The target is an FBD domain-containing protein from Helianthus annuus: MMIVRIWFTQAFNRIHDFNMPVFPNLIDFYIGLDVFRGWSMLPTFFNKMPNLEHITFLDGFLRFPHAQHTFTMRWNPPVEVPPCLRFKMKKIIIVNRETITPKELKLIRYLLKHANHLEILTMNAHKIDPKRREQVLKFYRASKSCQIEFV

The starting binder is a nanobody, numbered sequentially along its chain: QVQLVESGGGLVQAGGSLRLSCAASGRTSSISTMGWFRQAQGKEREFVATIILLLKFTYYTNSVKGRFTISRDDATNTVYLQMNSLKPEDTAIYYCAAISSEDLMLSTDEEFYDYWGQGTQVTVSS

All structures and binding outcomes here are computed predictions, with no experiment behind them.

The first trial swaps phenylalanine 57 to methionine in the binder's CDR2 loop. The complex is predicted to be tighter than with the starting design. Phe57 rests against the target's Phe18, Met20 and Met41, and Met57 keeps these partners while reaching Ile6 and Phe45. Binder Ile52 also meets target Ile6. A flexible chain may fit this hydrophobic patch better than a rigid ring. The Met57 variant becomes the working design.

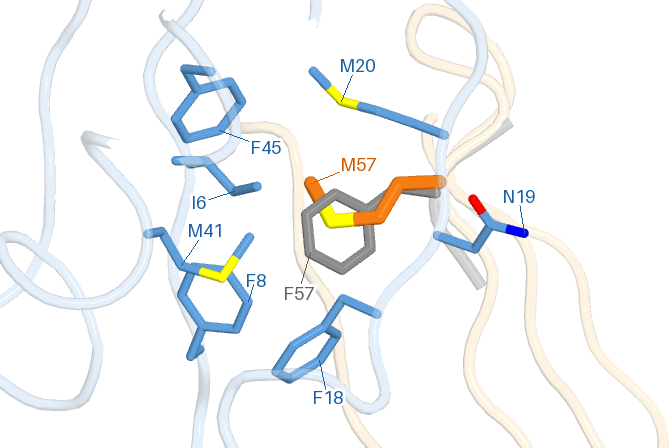
Phenylalanine 57 to methionine, with the old side chain gray, the new one orange, and target residues including Ile6, Phe18, Met20, Met41 and Phe45 blue. Each close-up shows one of several predicted models, with close polar atoms joined by dashes; a bond that most other predictions lack is treated as absent in the text.

The second trial swaps tyrosine 59 to arginine, also in CDR2. The variant's predicted affinity sinks below that of the working design. Tyr59 lies against target Phe12, Asp17 and Phe18. Arginine keeps Phe12 and forms a salt bridge with Asp17, but loses Phe18. Aromatic packing seems to be worth more than the charge pair, even with a new hydrogen bond from binder Asp109 to target Gln10. Tyr59 stays.

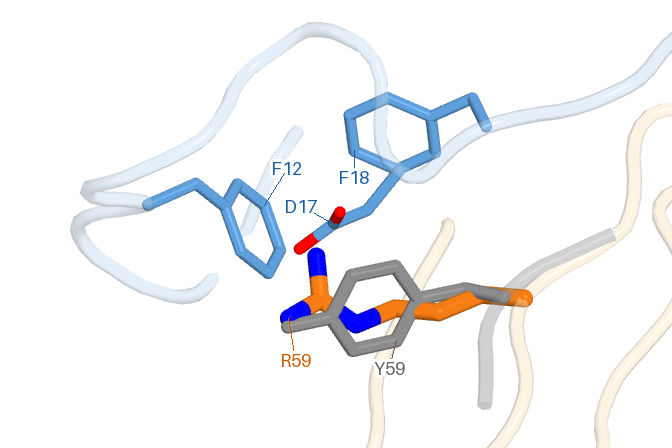
Tyrosine 59 to arginine, beside target Phe12, Asp17 and Phe18.

The third trial swaps leucine 106 to valine in CDR3. Judged against the working design, this confers improved binding in the model. Both residues form backbone hydrogen bonds with target Trp7 and Thr9 and sit against Phe8, Phe12 and Phe18. Valine adds contact with Ile6 and further hydrogen bonding to Thr9. Its beta-branched side chain favors an extended backbone, which may suit pairing with the target's strand. Elsewhere, binder Asn62 gains a hydrogen bond to target Arg14, while binder Ile52, Met57 and Asp103 part from target Ile6, Phe45 and Arg5, respectively. Val106 is carried forward.

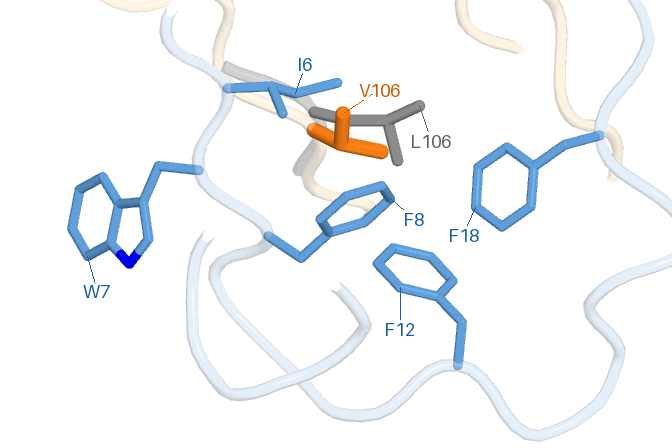
Leucine 106 to valine, among target Ile6, Trp7, Phe8, Phe12 and Phe18.

The fourth trial swaps leucine 54 to asparagine in CDR2. The complex is expected to be far looser than with the working design. Leu54 only grazes target Ile3, Val4 and Phe23, and the variant cannot be placed reliably on the target, so there are no new contacts to compare. A polar amide may be ill suited to these nonpolar neighbors, though such light contact does not explain so large a loss. Leu54 stays.

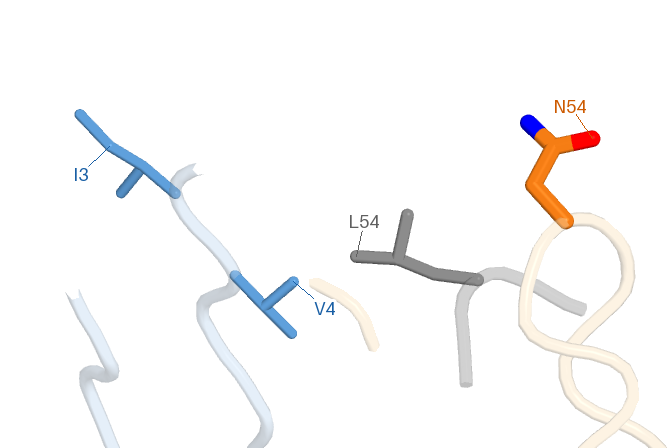
Leucine 54 to asparagine, near target Ile3 and Val4.

The fifth trial swaps glutamate 110 to proline in CDR3. Computed affinity rises above that of the working design. Neither residue makes lasting contact with the target, and binder Thr108 loses a backbone hydrogen bond to target Gln10, so the contacts do not account for the gain. Proline restricts the backbone and might steady the loop. Pro110 joins the working design.

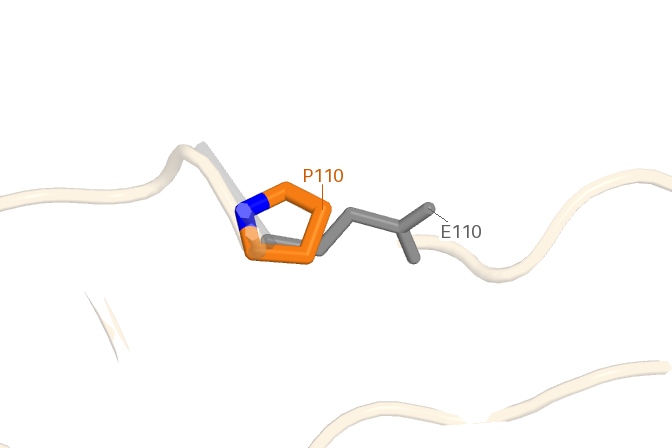
Glutamate 110 to proline, with no target residue near enough to show.

The sixth trial combines lysine 56 to leucine in CDR2 with leucine 104 to threonine and serine 107 to threonine in CDR3. Together they confer better predicted binding than the working design has. Leu56 leans on target Pro21 as lysine does. Thr104 keeps the contact with target Val4 and the backbone bonds to Arg5 and Trp7, but gives up Ile6. Thr107, like serine, touches and hydrogen-bonds to target Thr9. Binder Leu54 now settles against target Met2 and Val4. The threonines may favor a strand-like shape, and leucine may better match proline's nonpolar ring, but no single swap can take the credit. All three are kept.

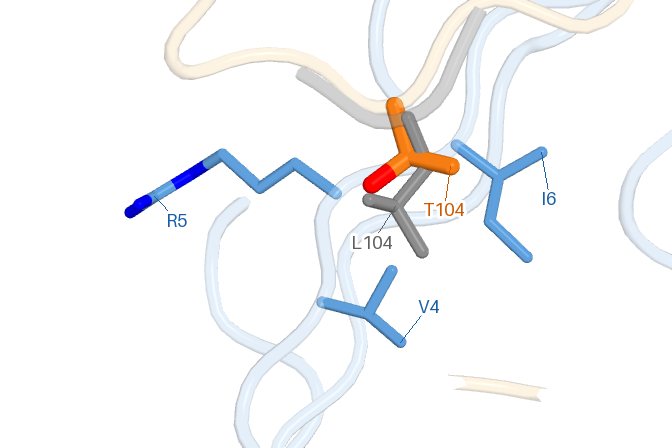
Leucine 104 to threonine, alongside target Val4, Arg5 and Ile6.

The seventh trial swaps valine 106 to tyrosine. The modelled complex is much looser than with the working design. Tyr106 retains the backbone bonds to target Trp7 and Thr9 and the packing against Phe8, Phe12 and Phe18. Only the contact between binder Leu54 and target Val4 disappears, which hardly explains the drop. Since valine outperforms both leucine and tyrosine, the site probably prefers a compact, beta-branched residue. Val106 stays.

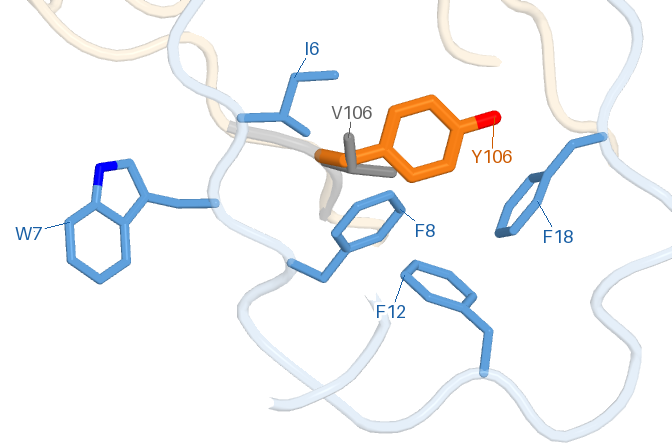
Valine 106 to tyrosine, among target Ile6, Trp7, Phe8, Phe12 and Phe18.

The eighth trial swaps aspartate 109 to tryptophan in CDR3. Predicted affinity falls far below that of the working design. Asp109 merely brushes target Gln10, whereas tryptophan presses against it, so no lost contact explains the result. A bulky ring may be hard to accommodate at this polar spot. Asp109 is retained.

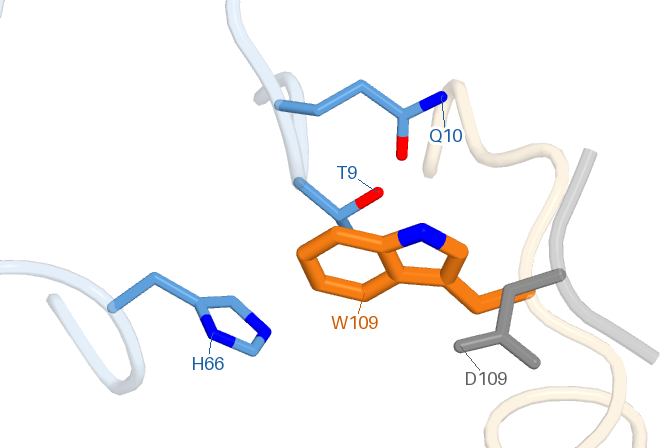
Aspartate 109 to tryptophan, near target Thr9, Gln10 and His66.

The ninth trial swaps leucine 54 to arginine. Judged against the working design, it is predicted to diminish binding. Leucine touches target Met2 and Val4; arginine keeps Met2 and hydrogen-bonds to the backbone of Ile3, but leaves Val4. Binder Thr104 shifts from target Val4 to Ile6, while binder Met57 and Met105 pick up target Phe8 and Thr9, respectively. Taken with the asparagine result, this suggests that position 54 needs a hydrophobic side chain. Leu54 remains.

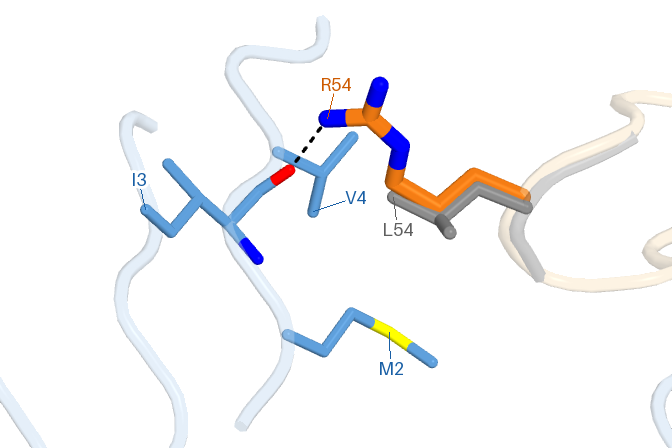
Leucine 54 to arginine, beside target Met2, Ile3 and Val4.

The tenth trial swaps methionine 57 to leucine. The complex is expected to be about as tight as with the working design. Leucine keeps target Phe18 and Met20 and adds Met41, and binder Thr58 gains a hydrogen bond to the backbone of target Asn19. The patch appears to accept either medium-sized hydrophobic chain. Met57 stays.

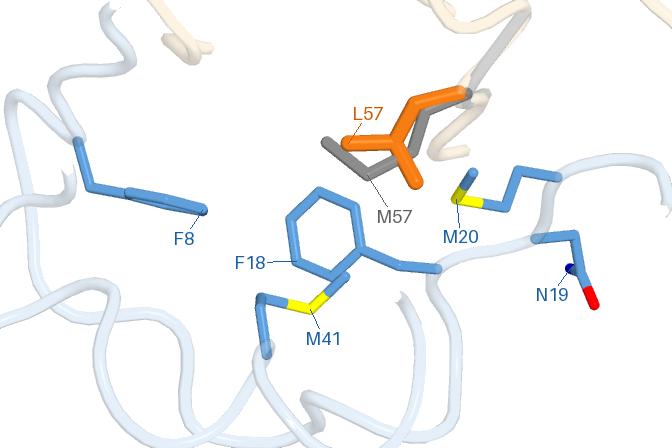
Methionine 57 to leucine, near target Phe8, Phe18, Met20 and Met41.

The eleventh trial swaps leucine 56 to asparagine. The variant's computed affinity drops below that of the working design. Both residues touch target Pro21, but an amide is presumably a poorer partner for its nonpolar ring. Binder Thr104 also trades target Val4 for Ile6, and binder Thr108 loses a hydrogen bond to target Gln10. Leu56 is retained.

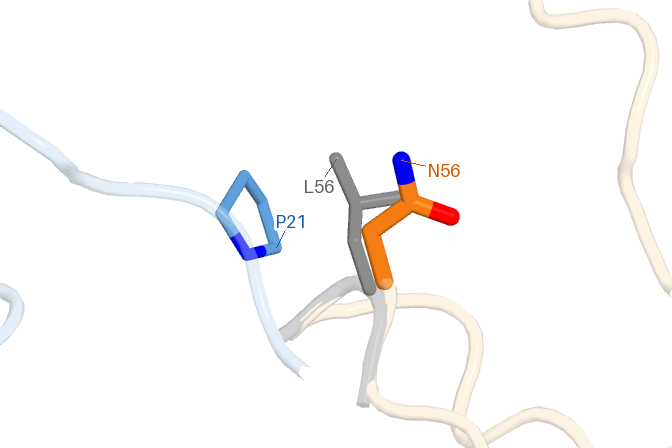
Leucine 56 to asparagine, beside target Pro21.

The twelfth trial swaps aspartate 109 to arginine. Against the working design, it confers no appreciable change in predicted binding. Arginine lies against target Gln10, which aspartate scarcely reaches. Because reversing the charge is tolerated and tryptophan is not, polarity or flexibility may matter more here than the sign of the charge. Asp109 stays.

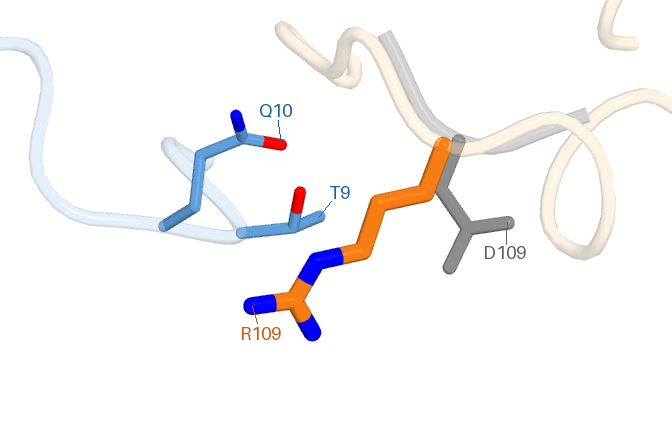
Aspartate 109 to arginine, near target Thr9 and Gln10.

The thirteenth trial swaps leucine 56 to phenylalanine. The modelled complex is about as tight as with the working design. The ring preserves the contact with target Pro21 and extends to Phe23. Set beside the asparagine result, this suggests that nonpolar character counts for more than exact shape. Leu56 remains.

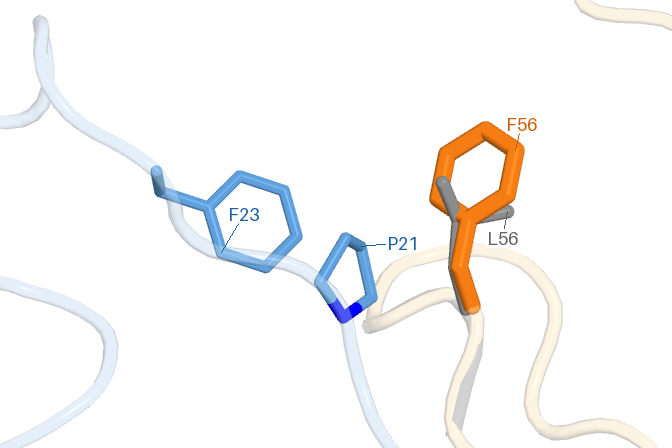
Leucine 56 to phenylalanine, beside target Pro21 and Phe23.

The fourteenth trial swaps threonine 104 to valine, valine 106 to tyrosine and threonine 107 to arginine, all in CDR3. Predicted affinity sinks far below that of the working design. Val104 keeps threonine's contacts and adds target Ile6. Tyr106, however, loses target Phe8 and the backbone bonds to Trp7 and Thr9, and Arg107 touches Thr9 without hydrogen-bonding to it. Binder Thr108 loses a hydrogen bond to target Gln10, and binder Phe112 leaves Thr9, although binder Leu55 and Met57 gain target Val4 and Phe8, respectively. The strand pairing seems to come partly undone. Tyr106 is a plausible cause, being harmful alone, but the other swaps may contribute. None is kept.

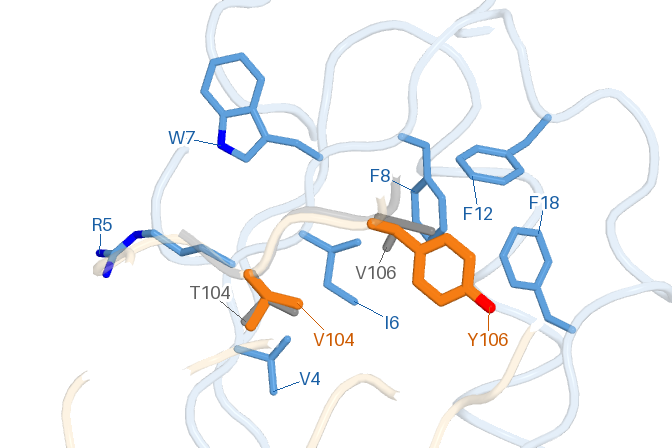
Valine 106 to tyrosine and threonine 104 to valine, with target Val4 through Phe8, Phe12 and Phe18.

The fifteenth trial swaps tyrosine 59 to phenylalanine. Judged against the working design, it leaves computed binding about the same. Without its hydroxyl, the ring keeps target Phe12 and Phe18 and exchanges Asp17 for Phe8 and Ile15. Binder Phe47, Thr50 and Ile52 gain hydrophobic contacts, while binder Leu54 and Thr104 lose target Val4 and binder Val106 loses target Phe18. Given the arginine result, the ring appears to matter more than the hydroxyl. Tyr59 stays.

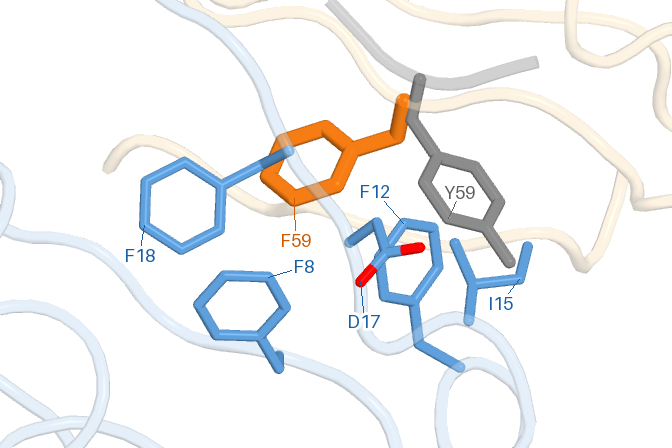
Tyrosine 59 to phenylalanine, among target Phe8, Phe12, Ile15, Asp17 and Phe18.

The best design overall emerges from the sixth trial and is predicted to bind far better than the starting nanobody, with a confidently modelled interface. Its new residues are Leu56, Met57, Thr104, Val106, Thr107 and Pro110.

Its sequence is: QVQLVESGGGLVQAGGSLRLSCAASGRTSSISTMGWFRQAQGKEREFVATIILLLLMTYYTNSVKGRFTISRDDATNTVYLQMNSLKPEDTAIYYCAAISSEDTMVTTDPEFYDYWGQGTQVTVSS

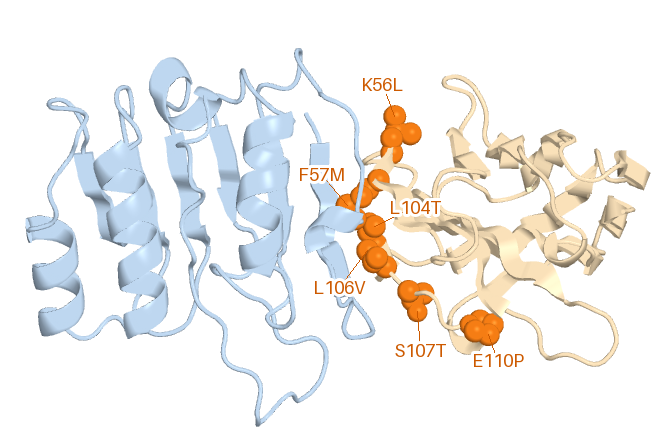
The final complex, with the target pale blue, the binder pale orange, and side chains that differ from the start as orange spheres.

For this target, the predictions favor a binder whose CDR3 pairs with the target's strand, using the backbone of positions 104 and 106 to bond with target Arg5, Trp7 and Thr9. Position 106 does best with compact valine against target Phe8, Phe12 and Phe18. Threonine serves at 104, small hydroxyl-bearing residues at 107 and 108 hydrogen-bond to target Thr9 and Gln10, and proline is favored at 110.

In CDR2, they favor a hydrophobic face: leucine at 54 against target Met2 and Val4, leucine or phenylalanine at 56 against Pro21, methionine or leucine at 57 against Phe18 and Met20, and an aromatic ring at 59 against Phe12 and Phe18. Salt bridges from binder Lys65 and Asp103 to target Asp17 and Arg63 accompany this packing, though their value is untested. The predictions argue against asparagine or arginine at 54, asparagine at 56, arginine at 59, and large aromatic residues at 106 or 109, even where such a swap offers a new contact.